User: The target is 2-phospho-L-lactate guanylyltransferase from Acidimicrobiia.

Target sequence: MQETPSAPGHAPSTTAVVVPLRSLRSGKLRLQSRLDEAARAALIADMANTVISAAHELPVFVVHDDEDVAPWAVERGAVPLRGTHPGLNRAVSEGVAHAGASGHTKAIVAHADLPHAQDLRPVADFDGITLVPDRLRDGTNVLCVPTDIAFPFSYGPGSFAVHLDLANETGCPVRVLEDPALAWDVDHPDDLITGQETRA

Starting minibinder sequence: MKIEEAAKIVAELYKFFRKTKDKDIKEKLAKIAISILEGLAAYKDSGQDSDVYDNLESRVEAFKFLLKRRRKQ

Modelled complex:
């Protein structure tokens, strides 16, 4: 039995986590020079599980377009949401809208490929919008927004700068959070080796 | 046709960029416009991949968002 009623950011149902995860089997094609299909699927599932676990007590919505994801997500305590349109930006927008409709006032959007993720809760500790860039400050690995502003998610190359400009135009306070564990995503074969070493 | 839609987007970006006098909004619109042009090239190079299209469409929506906010202010 464990309850921590006095901890900031632990109020029930204020914050939800949204994790877009299209498929457990088809993804990370750039890794196929190093990993066969079964190994890629295992890696995808392991990284996604790590991100879901990093939500701790926060409710998690997994947005997908592959029915194999639904039972997998339920086994991990997440709520599967079938996306209605292809694409990451639409999946994220649908997940955040669902979180708002479920009564959550903040949504932490976290990519599923963050193998070093340990704790997403501090991303919501700011009363405003928080952006967590990737290592190159090019993409956006984690993004926390109020659910009632219909934030225009714009992932893809260069998304960090775009999201920052958009966030600043919402009228909300904006924070960029530098977090080495959350900044590490896996997209290229070199990320597998470098990401497992403590070079710093 | 998606190529025709892309040309229309580029024409609209140029039209608003040319008319905008506010230095701050002009800089932000220019950055988004560049990312839209890069997205159009990526969409073509990818063989019209639907994920690349989703990113491109989201940048068009980001551009519209910035215009709408600045018009009201």
């Amino acid at each position: 039995m464990q309850e921590t009623p006095s901890a900031p950011g632990h109020a029930p149902s204020t914050t939800a986590v949204v994790v877009p995860l299209r498929s457990l089997r088809s993804g990370k094609l750039r890794l196929q020079s190093r990993l066969d299909e079964a190994a890629r699927a295992a890696l995808i599932a392991d990284m996604a599980n790590t991100v879901i676990s990093a939500a701790h007590e926060l409710p998690v919505f997994v947005v997908h377009d592959d029915e194999d994801v639904a039972p997998w997500a339920v086994e991990r305590g997440a709520v599967p949401l079938r996306g209605t349109h292809p694409g990451l930006n639409r999946a994220v927008s649908e997940g955040v809208a669902h979180a708002g409709a479920s009564g959550h006032t903040k949504a932490i959007v976290a990519h599923a490929d963050l193998p070093h993720a340990q704790d997403l809760r501090p991303v919501a500790d700011f009363d405003g919008i928080t952006l967590v860039p990737d290592r190159l400050r090019d993409g956006t690995n984690v993004l926390c927004v109020p659910t009632d502003i219909a934030f225009p998610f714009s992932y893809g190359p260069g998304s960090f700068a775009v999201h920052l400009d958009l966030a600043n135009e919402t009228g909300c306070p904006v924070r960029v959070l530098e977090d080495p564990a959350l900044a590490w995503d896996v997209d290229h074969p070199d990320d597998l080796i470098t990401g497992q070493e403590t070079r710093a | 046709m998606k190529i025709e839609e892309a040309a229309k987007i580029v024409a609209e970006l140029y039209k608003f960029f040319r008319k905008t006098k506010d230095k701050d909004i002009k800089e932000k619109l220019a950055k988004i416009a560049i990312s839209i042009l890069e997205g159009l090239a990526a969409y073509k190079d990818s063989g019209q991949d639907s994920d690349v299209y989703d990113n491109l469409e989201s940048r068009v929506e980001a551009f519209k968002f910035l215009l709408k906010r600045r018009r009201k202010q």

All structures and binding effects discussed here are computed, not measured.

What happens with F65L and L66F in the binder?

Reply: Predicted binding is much weaker. In the binder's third helix, Phe65 rests on the target's Pro152, Leu166 and Glu169, and Leu66 shares the latter two. The variant has no reliable docked structure. Moving the aromatic ring one position along may spoil the fit, but neither swap can be blamed separately. The starting design remains the template.

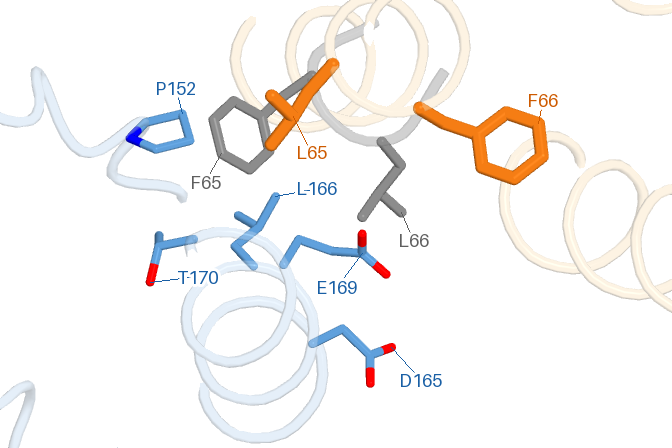
F65L and L66F near the target's Pro152, Leu166 and Glu169, with old side chains in gray, new ones in orange and target residues in blue. Dashes in these pictures mark polar contacts in a single prediction; the text goes by what most predictions agree on, which may be fewer bonds.

User: How about R59Q with F65Y?

Reply: Computed binding goes down sharply, so neither is kept. The binder's Arg59, also in the third helix, hydrogen bonds to the target's loop backbone from Ser154 to Pro157 and leans on Val162. Glutamine is shorter and has fewer hydrogen bond donors, while tyrosine adds a hydroxyl near the target's Pro152 and Leu166. Either could hurt, and the binder's placement becomes uncertain.

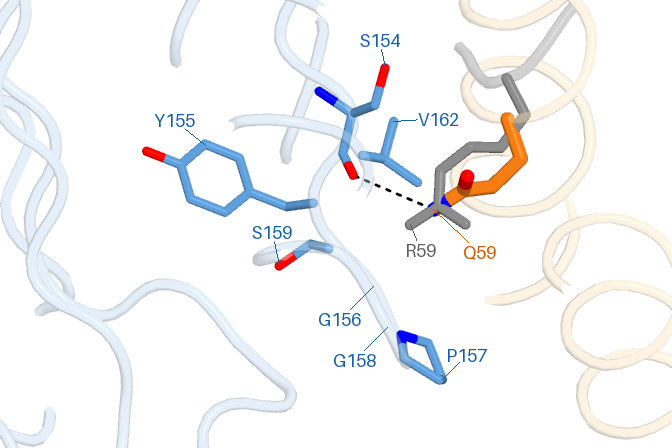
R59Q beside the target's Ser154 to Ser159 and Val162.

User: And D54V with R59N?

Reply: This pair makes predicted binding far weaker and is dropped. The binder's Asp54 hydrogen bonds to the backbone of Leu88 and Asn89 at the start of a target helix, and pairs with Arg90. Valine's side chain can do neither, and asparagine probably lacks Arg59's reach into the neighboring loop. With both sites altered, no convincing complex emerges.

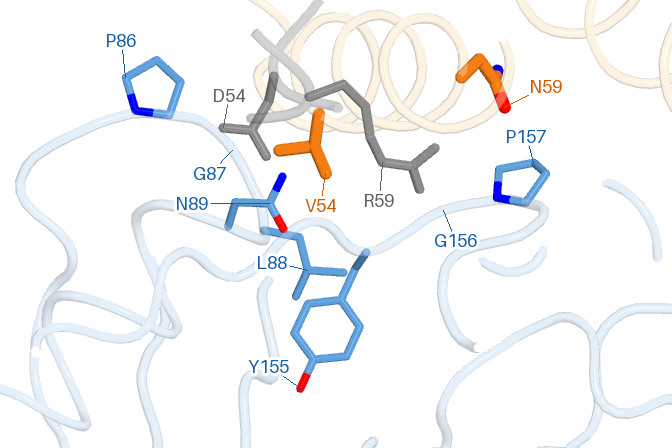
D54V and R59N with the target's Pro86 to Asn89 and Tyr155 to Pro157.

User: What does S58A do?

Reply: Predicted binding is stronger. The binder's Ser58 hydrogen bonds to the target's Asn89 and Ser154, whereas alanine simply nestles against both. The hydroxyl seems dispensable, perhaps because its bonds do not repay the cost of shedding water, and alanine also favors a helix. This variant becomes the template.

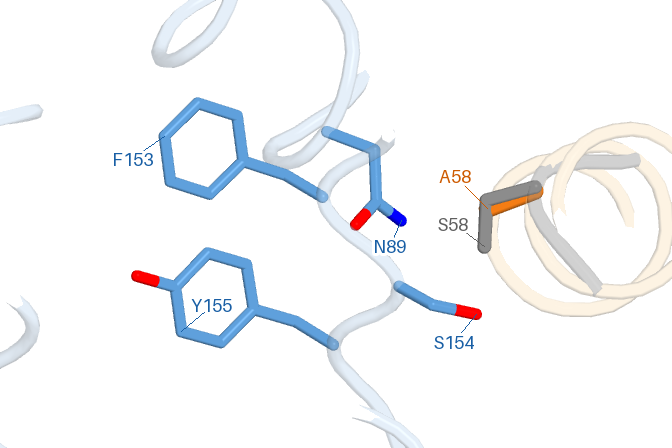
S58A next to the target's Asn89 and Ser154.

User: What about R69V?

Reply: Computed binding is about the same. Near the end of the third helix, the binder's Arg69 lies against the target's Glu169 and hydrogen bonds to its backbone. Valine hardly reaches that residue, though the binder's Ile25 now touches it. The arginine's bond appears to be worth little, and the template stays as it is.

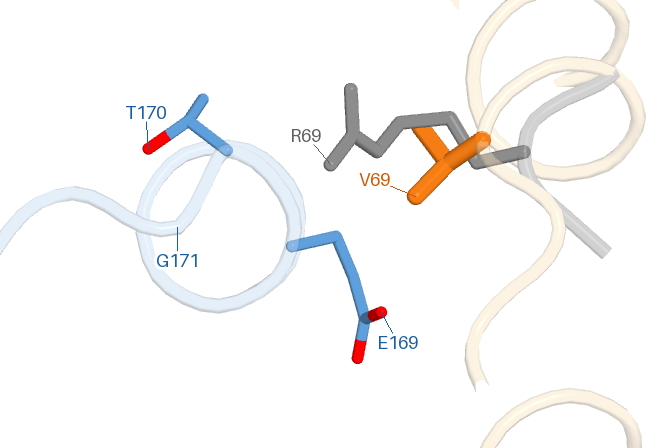
R69V near the target's Glu169, Thr170 and Gly171.

User: How do D54N and R70F fare together?

Reply: They leave predicted binding essentially unchanged and are not carried forward. The binder's Asn54 still touches the target's Gly87 but lacks the aspartate's hydrogen bonds. Phe70 lies against the target's Glu169 in place of a salt bridge, and the bridge from the binder's Lys31 to the target's Asp165 also disappears. The contacts do not explain why so many losses cost so little.

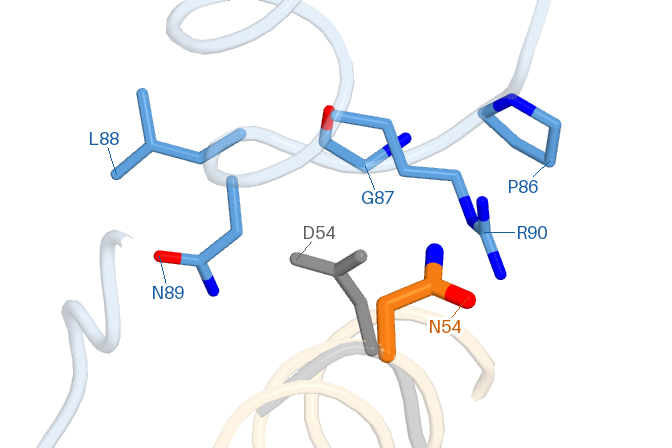
D54N beside the target's Pro86 to Arg90.

User: What comes of I32Y with N55Q?

Reply: Computed binding goes up, and both swaps join the template. In the binder's second helix, Ile32 only grazes the target's Val162, while the longer tyrosine hydrogen bonds to Asp165. In the third, Gln55 keeps Asn55's contact with the target's Gly156 but loses its bond to Asn89.

The binder's Lys28 also switches its salt bridge from the target's Glu169 to Asp165, replacing Lys31 there, and the binder's Asp24 no longer sits near the like-charged Glu169. At the other end, the binder's Ser50 meets the target's Pro86, and Asp54 adds a bond to the target's Arg90 backbone. The gain cannot be assigned to one swap.

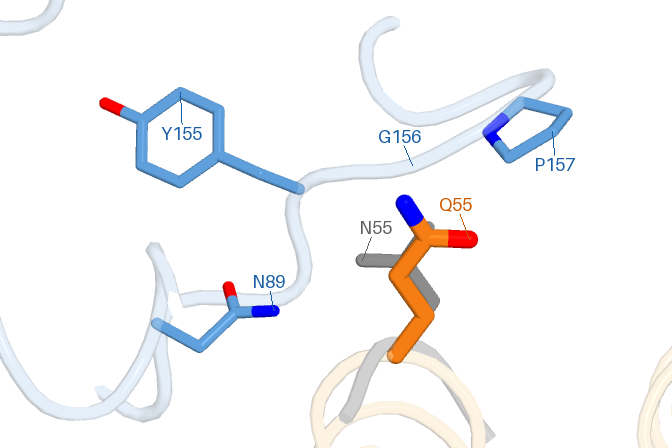
N55Q with the target's Asn89, Tyr155, Gly156 and Pro157.

User: And I3L with R69K?

Reply: Predicted binding holds steady, so the template does too. Position 3, in the binder's first helix, has no lasting target contact with either side chain. Lys69 keeps the positive charge but only brushes the target's Glu169, giving up the arginine's backbone bond. As with valine, that loss seems tolerable.

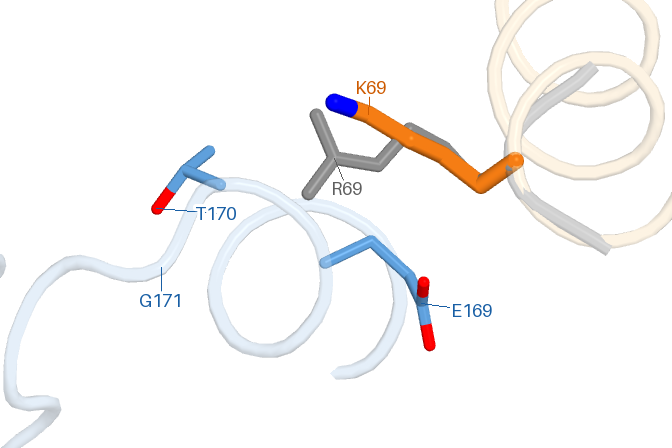
R69K by the target's Glu169, Thr170 and Gly171.

User: What if R69K comes with A41E?

Reply: There is no real change in computed binding, and neither swap is adopted. Position 41, in the binder's second helix, stays clear of the target as alanine or glutamate, so the new charge has no partner there. Lys69 again makes only a glancing contact with the target's Glu169.

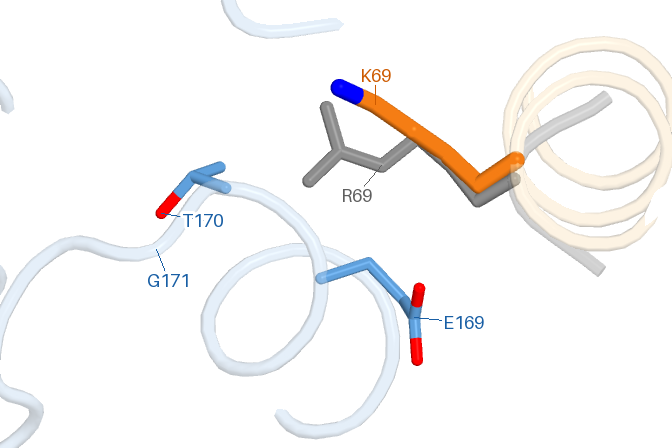
R69K alongside the target's Glu169 to Gly171.

User: How does A58T with L66M turn out?

Reply: Predicted binding is much weaker, and the pair is discarded. The binder's Met66 touches the same target residues as leucine: Asp165, Leu166 and Glu169. Thr58 gains a hydrogen bond to the target's Asn89 but loses Ser154. Nearby, the binder's Asp54 loses its bonds to the target's Leu88 and Asn89 backbone, and Ser50 leaves Pro86. Branched threonine may crowd a tight spot, though methionine could contribute too.

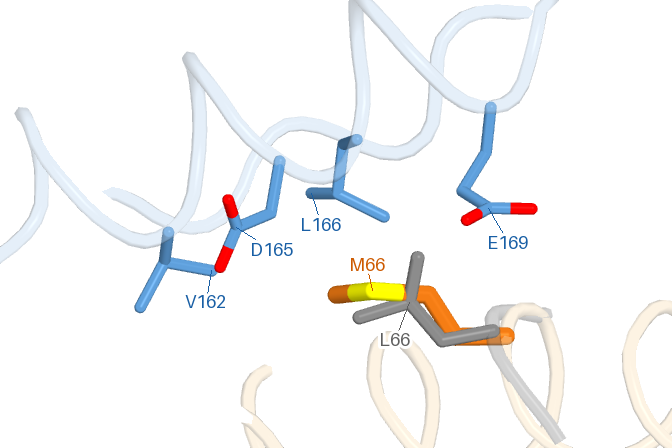
L66M against the target's Val162, Asp165, Leu166 and Glu169.

User: What about D54G and A58H?

Reply: Computed binding goes down steeply, leaving the template in place. Glycine at binder position 54 has no side chain to bond with the target's Leu88 to Arg90, and it tends to loosen helices. His58 touches the target's Asn89 and Arg90 but not Ser154. The binder's Ser50 and Gln55 lose their contacts as well, suggesting that this part of the helix shifts.

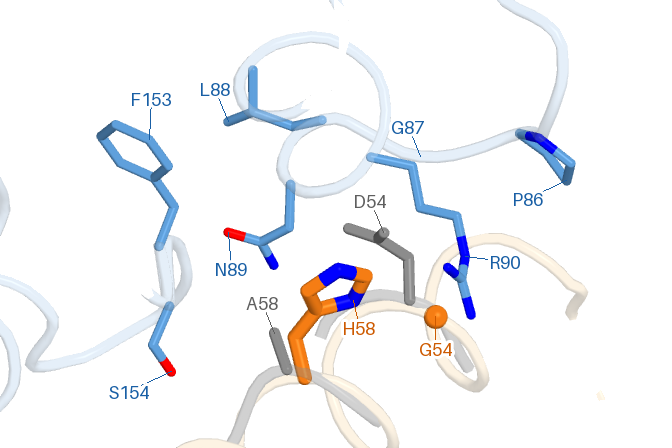
D54G and A58H with the target's Pro86 to Arg90, Phe153 and Ser154.

User: And Y32G with D54V?

Reply: Predicted binding is far weaker, with no dependable arrangement of the two proteins. Glycine removes the binder's Tyr32 bond to the target's Asp165, and valine removes Asp54's bonds around the target's Asn89. Two separate attachment points go at once, so their individual costs are unclear. Neither swap is kept.

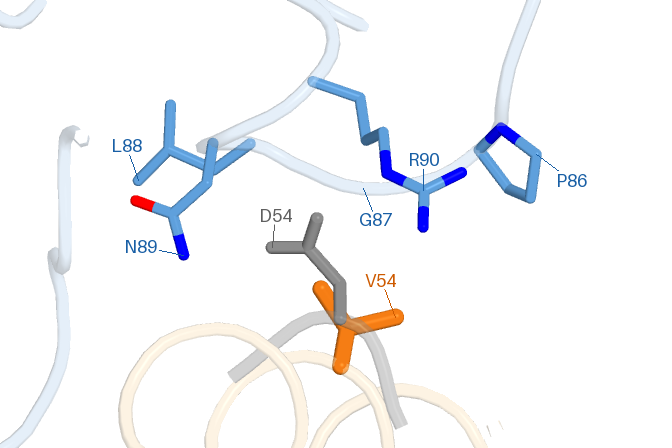
D54V next to the target's Pro86 to Arg90.

User: What does I3L with F63M give?

Reply: It gives stronger predicted binding and becomes the template. The binder's Leu3 still has no steady target contact, and Met63, in the third helix, touches the target's Val162 as phenylalanine does. The binder's Tyr32 now also rests on Val162 and bonds to the target's Ala161 backbone, while Ala58 loses a backbone bond to Ser154. Flexible methionine may leave the tyrosine room to settle. Since I3L with R69K changes little, F63M is the likelier cause, though it is not tested alone.

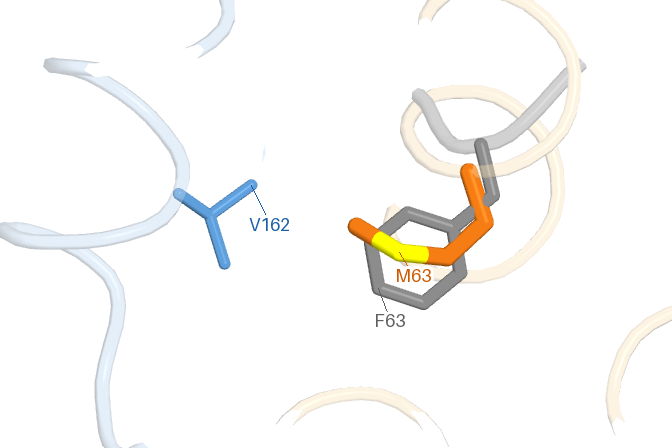
F63M beside the target's Val162.

User: What is the effect of A6L?

Reply: Computed binding goes down, so alanine stays. Position 6, in the binder's first helix, has no steady target contact either way. Yet the binder's Tyr32 loses its bond to the target's Ala161, and Met63 leaves Val162. New contacts from the binder's Ala58 to Ser154 and Arg70 to Glu169 evidently do not compensate. The larger leucine may disturb how the binder's helices fit together.

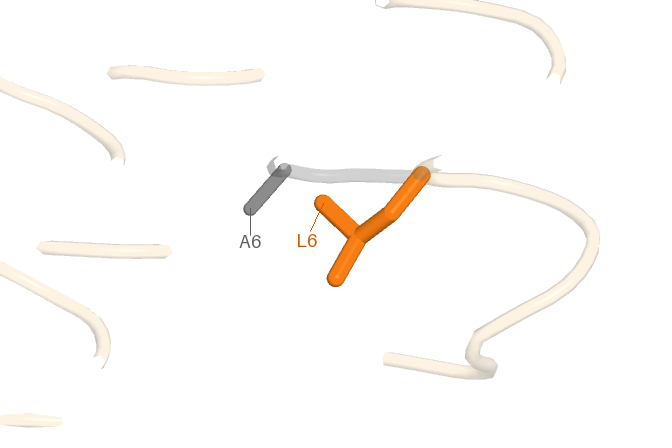
A6L in the binder, with no target residue close enough to be drawn.

User: And Y32F?

Reply: Predicted binding is weaker, and the template keeps its tyrosine. Phenylalanine still lies on the target's Val162 and Asp165, but without a hydroxyl it cannot bond to Asp165 or the Ala161 backbone. The binder's Met63 also loses Val162, while Arg69 regains its bond to the target's Glu169 backbone. Since only the hydroxyl is removed, this variant points to its value.

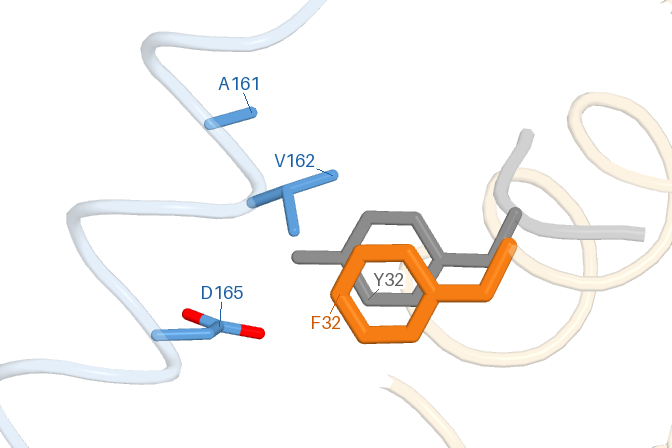
Y32F with the target's Ala161, Val162 and Asp165.

User: Which design is best overall?

Reply: The one carrying I3L, I32Y, N55Q, S58A and F63M. Its predicted binding is much stronger than the starting design's, and its interface is modelled with confidence.

Final sequence: MKLEEAAKIVAELYKFFRKTKDKDIKEKLAKYAISILEGLAAYKDSGQDSDVYDQLEARVEAMKFLLKRRRKQ

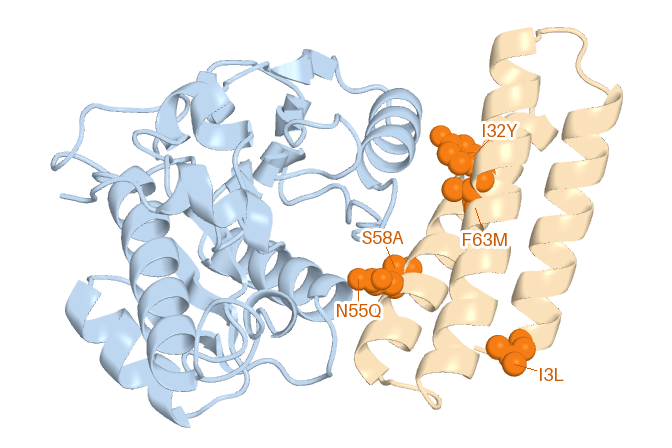
The whole final complex, with the target in pale blue, the binder in pale orange and side chains that differ from the start as orange spheres.

User: What does this target want from a binder?

Reply: Along the target helix from Ala161 to Glu169, the predictions favor tyrosine at binder position 32, offering both a ring and a hydroxyl, with Lys28 pairing with the target's Asp165. The binder's Ala62, Met63, Phe65 and Leu66 supply nonpolar cover around the target's Val162 and Leu166.

Near the target's Asn89, they favor a small alanine at 58 and a polar residue at 54, either aspartate or possibly asparagine. The binder's Arg59 gives the Ser154 to Pro157 loop a long hydrogen bond donor, while Asp51 and Glu57, both untested, pair with the target's Arg22 and Arg90. Position 69 tolerates change.

The predictions argue against removing the hydroxyl at 32 or putting leucine at 6. Judging only from paired swaps, they also disfavor valine or glycine at 54, threonine or histidine at 58, shorter side chains at 59, and reshaping positions 65 and 66.